Shaping a nanobody against a DUF1858 protein

The nanobody in this post covers a loop and the neighboring helices of a small DUF1858 domain-containing protein from Clostridia. This surface mixes hydrophobic side chains, exposed backbone and charged groups. All structures and binding effects here come from computation rather than experiment.

Target sequence: MLIQSNMTLLSIVGEYPQTESVFREYDDVVGDCLLCKNLFDTVEFVSKEYPIDEEDLLCKLNEAVEKDVPQDF

Starting nanobody: QVQLVESGGGLVQAGDSLRLSCAASGRGFSDIETGWFRQAPGKERERVASINNANGRIDYADSVKGRFTISRDNAKRTLYLQMNTLKPEDTAVYYCAAARSIYSVYWGQGTQVTVSS

Predicted complex (target, then binder):
Amino acid sequence: MLIQSNMTLLSIVGEYPQTESVFREYDDVVGDCLLCKNLFDTVEFVSKEYPIDEEDLLCKLNEAVEKDVPQDF
Amino acid sequence: QVQLVESGGGLVQAGDSLRLSCAASGRGFSDIETGWFRQAPGKERERVASINNANGRIDYADSVKGRFTISRDNAKRTLYLQMNTLKPEDTAVYYCAAARSIYSVYWGQGTQVTVSS
């Protein structure tokens, strides 16, 4: 599994830009923009801070990465 | 544009303390999320400590809680990491980071911290 619970939201989106849309699915439960205010927070931290299921979020993030094959630059 | 320069790393013994500094040039730290990250050989970069840009909330990795303290002096444009009771597993390159958004992220070049037993 490429994305783990101790990774920050920023590092995940920075390495895997396709994950941005996954995080935006949670903006309603956060009541704000998750990626605007939790950049250096880990998946584990935001899952405890907000009503977000950690395992469900990790699953969605890893599925988004596994469905895309980014080109090397 | 923000440039970040870390200092304060070095070789120390287990149980020692070090204080890292990160000086910012250009724009200051106002309304920008800041943090310390580290990368040990053969491992992924991990967050050590951070200060949230919206409410000043501070968070630490579990492995450093109670031993490390992050602080920020906006007037001096400086981020600090006080590292107490250092352990060999703290050996890593430490990076200062700042982010305004996912599109505005800044990294320092890193400072080596080596803790021998």
């Amino acid at each position: 599994m490429l994305i783990q619970s101790n990774m920050t939201l920023l590092s995940i989106v920075g390495e895997y830009p396709q994950t941005e849309s996954v995080f935006r699915e949670y903006d309603d439960v956060v009541g704000d923009c998750l990626l605007c205010k939790n950049l250096f927070d880990t998946v584990e931290f935001v899952s405890k801070e907000y009503p977000i299921d950690e395992e469900d979020l990790l699953c969605k993030l890893n599925e988004a990465v596994e469905k895309d094959v980014p080109q090397d630059f | 544009q923000v440039q970040l320069v870390e200092s304060g790393g070095g070789l120390v013994q287990a149980g020692d303390s070090l204080r890292l500094s990160c000086a910012a040039s250009g724009r200051g730290f106002s309304d920008i999320e800041t943090g310390w990250f580290r990368q040990a050989p053969g491992k992924e970069r991990e967050r050590v400590a951070s200060i949230n840009n919206a409410n000043g909330r501070i968070d630490y990795a579990d492995s450093v809680k109670g031993r490390f303290t992050i602080s920020r002096d906006n007037a001096k444009r400086t981020l600090y990491l006080q590292m107490n009771t250092l352990k060999p597993e703290d050996t890593a390159v430490y990076y200062c980071a700042a982010a305004r958004s996912i599109y505005s992220v800044y990294w320092g070049q890193g400072t080596q911290v080596t803790v021998s037993s």

Numbering runs sequentially along each chain, without an antibody scheme. Every change is in the binder, and each variant is built from and compared with the working design, the best so far.

The first variant combines T34I, R57Q and A99V. T34 in CDR1 grazes target F40, A99 in CDR3 packs against it, and R57 in CDR2 makes a salt bridge with target D41 while touching F45. Predicted binding is much weaker. No reliable pose emerges; losing the charge or crowding F40 could be responsible.

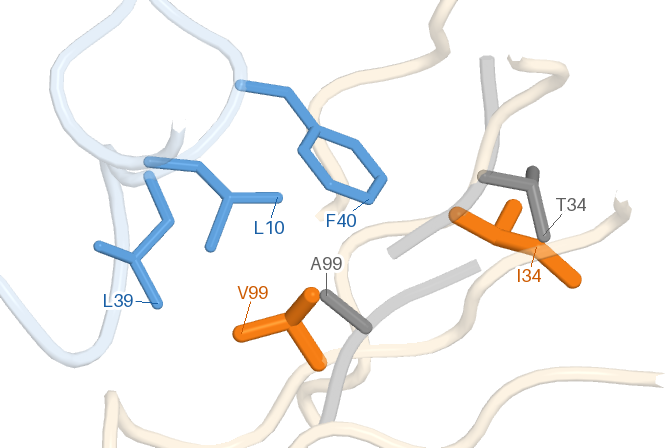
Binder changes A99V and T34I near target L10, L39 and F40, with old side chains gray, new ones orange and target residues blue. Throughout, dashed lines are the polar contacts of just the one model drawn; a bond that most other predictions lack is treated as absent in the text.

Next come N52T, A98P and S101H. N52 in CDR2 hydrogen-bonds to the backbone of target K37, while A98 and S101 in CDR3 brush target F40 and L39, respectively. This variant ranks far lower and cannot be placed confidently. Proline may distort the base of CDR3, though its effect is not isolated.

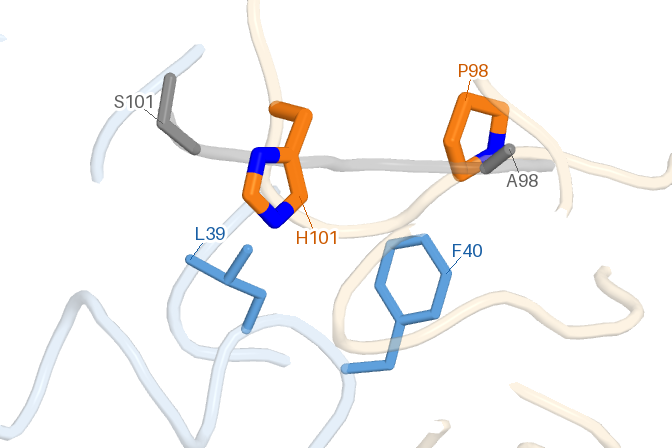
S101H and A98P, overlaid on the earlier pose, near target L39 and F40.

E33Y, A97W and S101M all add bulk. E33 in CDR1 bonds to the backbone of target L39 and F40, A97 in CDR3 rests against F40, and S101 skims L39. The modelled interaction gets much weaker. There is no dependable pose, perhaps because the new rings take space that the target loop needs.

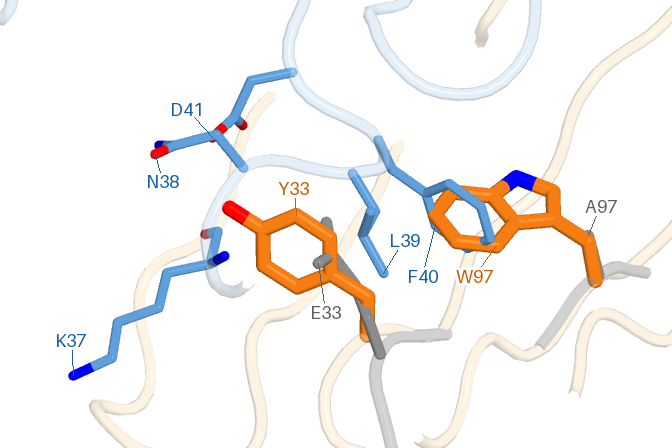
E33Y and A97W, overlaid on the earlier pose, beside target K37 through D41.

In CDR2, S50I and N52W replace a serine lying against target F40 and the asparagine bonded to target K37's backbone. The pair is predicted to be harmful. The binder's placement becomes uncertain, and these sites may prefer compact polar residues.

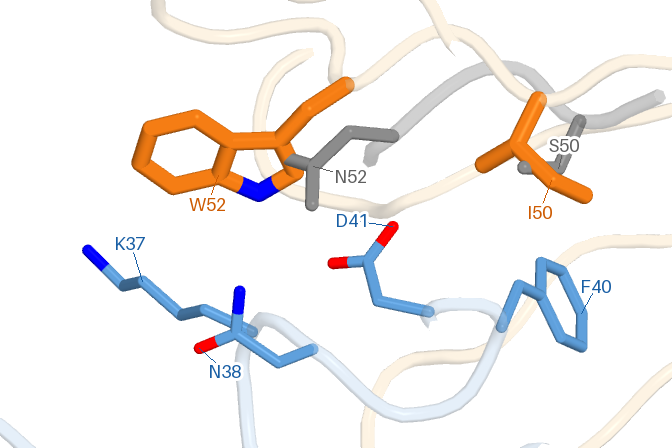
N52W and S50I near target K37, N38, F40 and D41.

Another variant makes I32V, E33Q and I102V. I32 in CDR1 has no lasting contact, E33 holds the target loop close to its acidic D41, and I102 in CDR3 touches target V13 and E20. Predicted binding is stronger, and this becomes the working design. Q33 keeps the backbone bonds, touches target N38 and hydrogen-bonds to D41. V102 moves onto target L35, V32 remains out of contact, and framework residues F37 and W107 meet target L10. Replacing an acid with an amide plausibly relieves repulsion from D41, although the three changes share the credit.

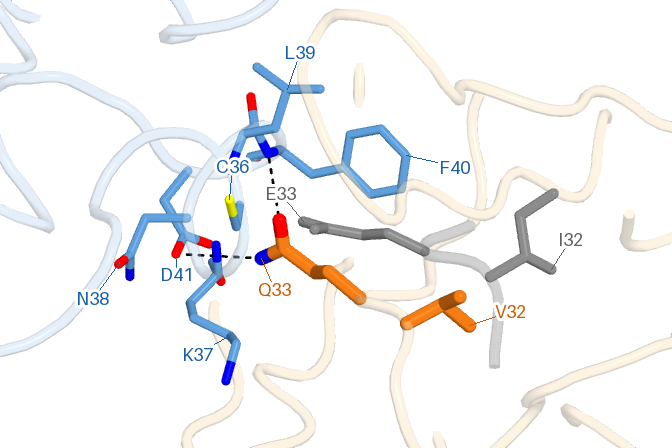
E33Q and I32V beside target C36 through D41.

S50P and S101F alter a serine now bonded to target D41 and another lightly touching target L35, C36 and L39. The variant ranks far lower, with no convincing pose. Proline removes the hydroxyl and could disturb the binder's strand, while phenylalanine may be hard to accommodate.

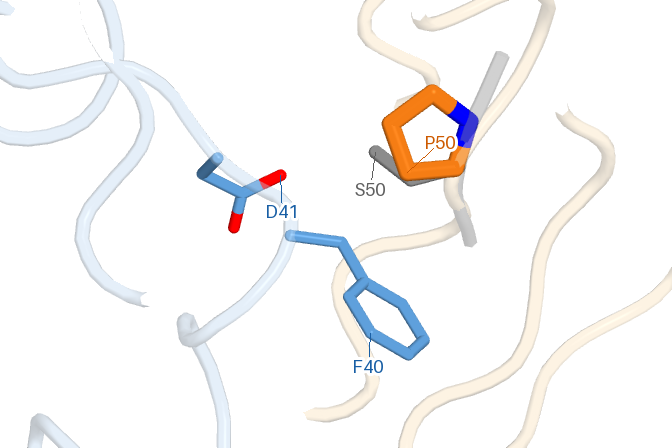
S50P near target F40 and D41.

T34V, A99G and V105L all border target F40. T34 grazes it, while A99 and V105 in CDR3 pack against it, with A99 also reaching target L39. The modelled interaction gets weaker. L105 touches target L10 as well as F40, but G99 loses L39 and hardly reaches F40. Removing alanine's methyl group may leave a gap and loosen CDR3.

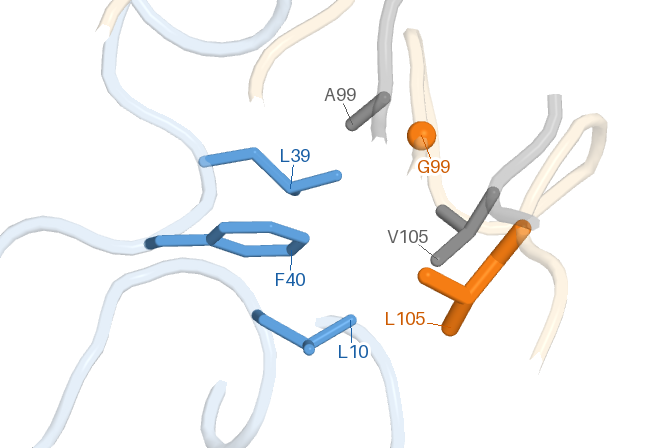
V105L and A99G near target L10, L39 and F40.

T34L and S101D change two residues with only glancing contacts, T34 with target F40 and S101 with target L35, C36 and L39. The pair is predicted to be helpful, and both are carried forward. L34 still only grazes F40, but D101 settles against C36. Binder Q33 trades its bond to target D41 for one to C36's backbone, and binder N53 gains a backbone-to-backbone bond with target K37. A closer fit along the target loop is a likely reason.

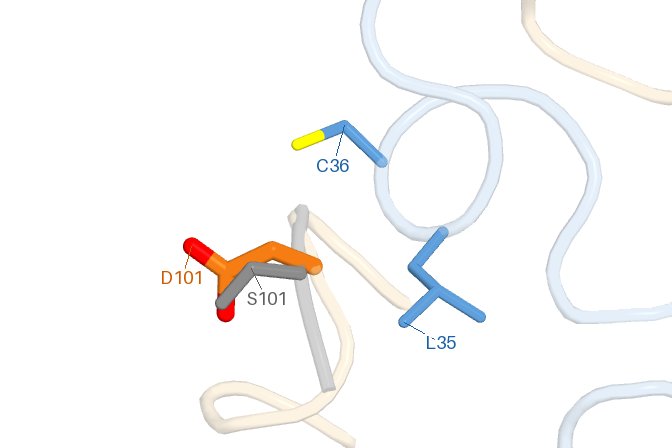
S101D beside target L35 and C36.

N53V, R57I and D101Y follow. N53 in CDR2 holds target K37, R57 now forms its salt bridge with target E49, and D101 lies against target C36. Predicted binding is weaker. Y101 keeps the C36 contact, but V53 loses the backbone bond, and I57 rests on target F45 with no salt bridge. Hydrophobic contact apparently does not repay the lost polar links.

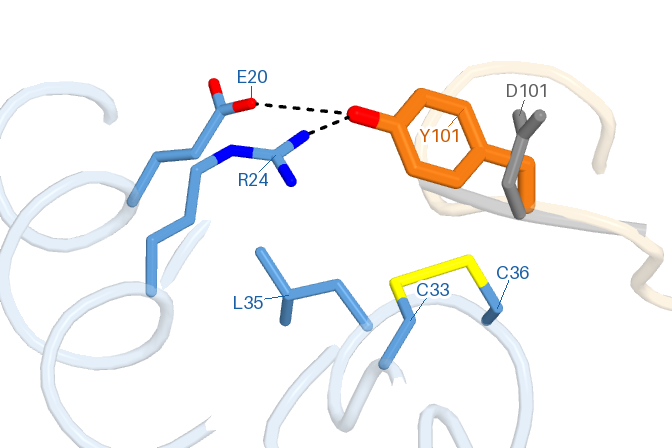
D101Y among target E20, R24, C33, L35 and C36.

The next set is G35M, S50M and R100Y. G35 in CDR1 sits at the edge of target F40, S50 packs against that ring, and R100 in CDR3 brushes target C36. The modelled interaction gets far weaker. No trustworthy pose remains, possibly because the methionines fill the room F40 occupies.

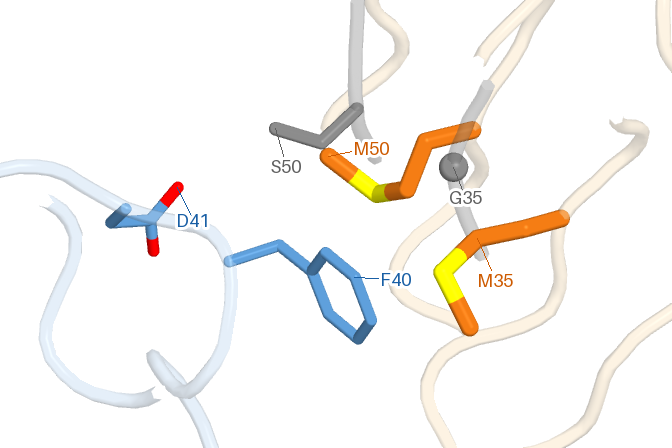
S50M and G35M near target F40 and D41.

L34F and G35D change adjacent CDR1 residues, each just within reach of target F40. Together they are predicted to be very harmful. Without a reliable pose the cause is uncertain, but burying an acid beside a hydrophobic ring would be costly.

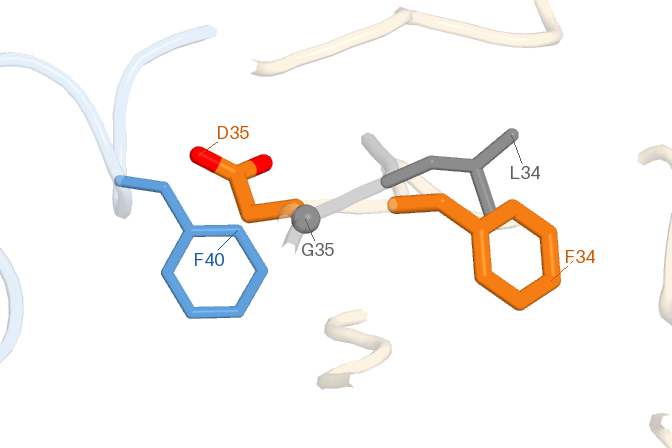
G35D and L34F beside target F40.

S50R, A54L and R57W rework CDR2. S50 contacts target F40, A54 skims target K37, N38 and Y50, and R57 pairs with target E49. The result ranks far lower. R50 gains a salt bridge with target D41 and W57 lies on target F45, yet the E49 bridge disappears, binder N55 loses its bond to E49, and binder N53 releases K37. The larger side chains seem to unseat CDR2.

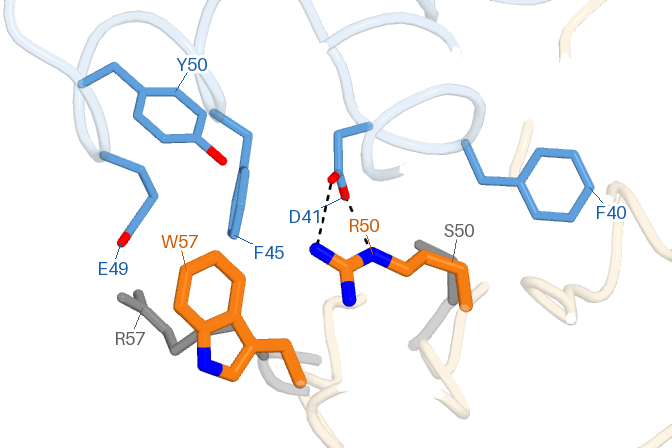
S50R and R57W near target F40, D41, F45, E49 and Y50.

A54L appears again with L34S and V102I. A54 and L34 touch the target only lightly, while V102 now sits against target V13 and L39. Predicted binding is weaker. L54 meets target K37 and I102 reaches target E20, L35 and L39, but binder Q33 loses its C36 backbone bond and its packing with K37 and L39. A smaller residue at 34 may support CDR1 less well, though the contacts do not settle this.

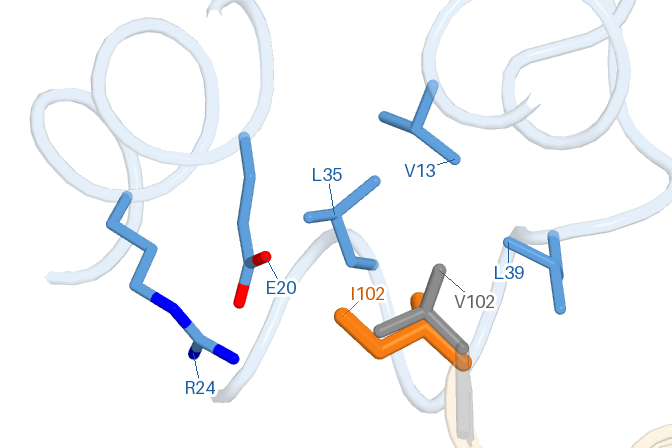
V102I among target V13, E20, R24, L35 and L39.

In CDR3, A99S, Y103R and S104N replace an alanine against target F40, a tyrosine hydrogen-bonded to target E20, and a serine with no stable contact. The variant ranks higher and becomes the working design. S99 keeps the F40 contact, R103 forms a salt bridge with E20, and N104 stays free. Binder V102 also gains a backbone bond with target L35. The charge pair may anchor CDR3, although no variant tests it alone.

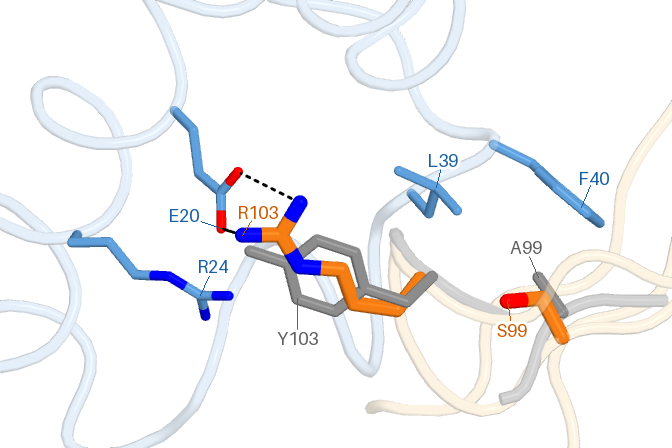
A99S and Y103R near target E20, R24, L39 and F40.

L34M and A54N revisit the light contacts of L34 with target F40 and of A54 with target K37, N38 and Y50. The modelled interaction gets much weaker. N54 bonds to K37, but binder N53 loses its hold there, binder N52 loses a bond to target D41, and binder R103 approaches the like charge of target R24. The new bond appears to come at the expense of the surrounding fit.

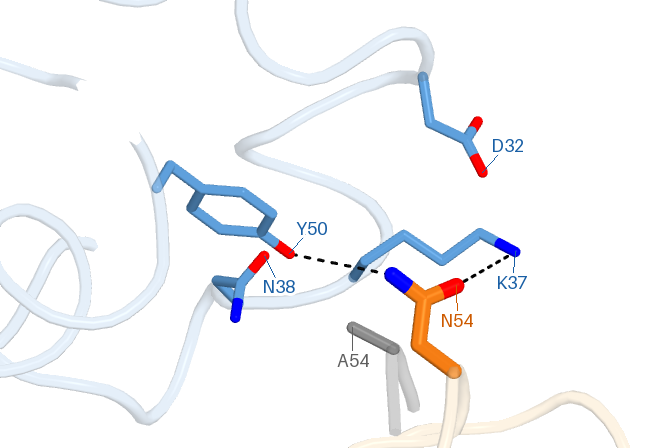
A54N near target D32, K37, N38 and Y50.

A54R, D101L and R103K replace that same alanine, the aspartate against target C36 and the arginine paired with target E20. Predicted binding is far weaker. R54 forms a salt bridge with target D32 but sits near the target's positive K37, and neither L101 nor K103 keeps a steady contact. Losing these CDR3 anchors probably outweighs the new bridge.

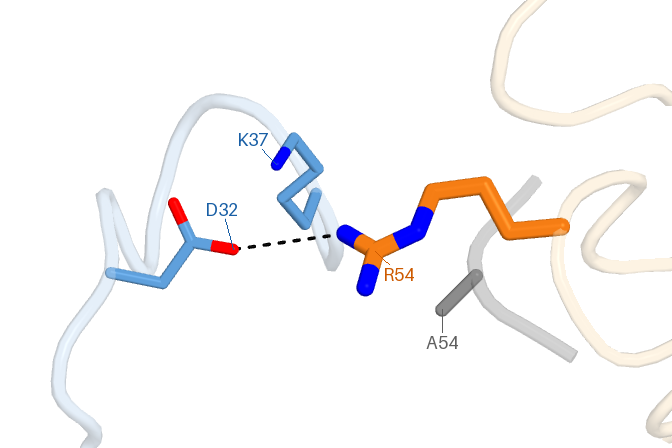
A54R near target D32 and K37, with the old binder overlaid on the new pose.

The best design overall carries I32V, E33Q, T34L, A99S, S101D, I102V, Y103R and S104N. It ranks far higher than the start, and its interface is confidently predicted.

Final nanobody: QVQLVESGGGLVQAGDSLRLSCAASGRGFSDVQLGWFRQAPGKERERVASINNANGRIDYADSVKGRFTISRDNAKRTLYLQMNTLKPEDTAVYYCAASRDVRNVYWGQGTQVTVSS

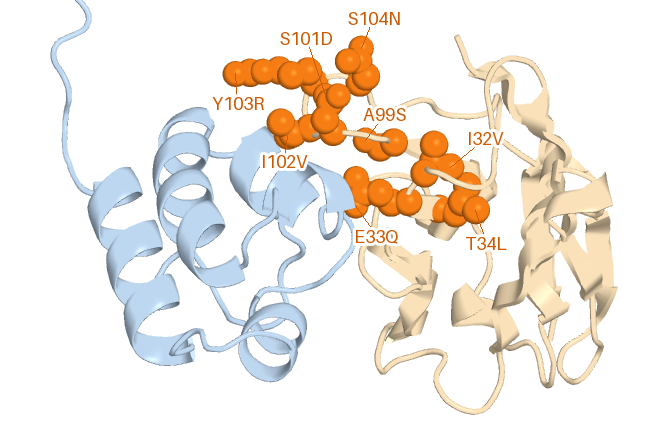
The final complex, with the target pale blue, the binder pale orange and side chains that differ from the start as orange spheres.

The predictions favor a binder that surrounds target F40 without crowding it. Small residues at binder positions 35, 50, 97 and 99 leave room for the ring, binder F37 and V105 supply hydrophobic contact, and framework R47 bonds to its backbone. Nearby, binder F37 and W107 cover target L10, and V102 fits against target V13, L35 and L39.

Around that center, they favor neutral amides at binder 33, 52 and 53 to hydrogen-bond with the target loop, leucine at 34, aspartate at 101 against target C36, and arginines at 57 and 103 facing target E49 and E20. Because changes always come in groups, these individual preferences are inferences. The predictions argue against bulk at the small positions around F40, proline at 50 or 98, glycine at 99, and larger residues at 54, where new contacts tend to arrive with the loss of backbone bonds to the target loop.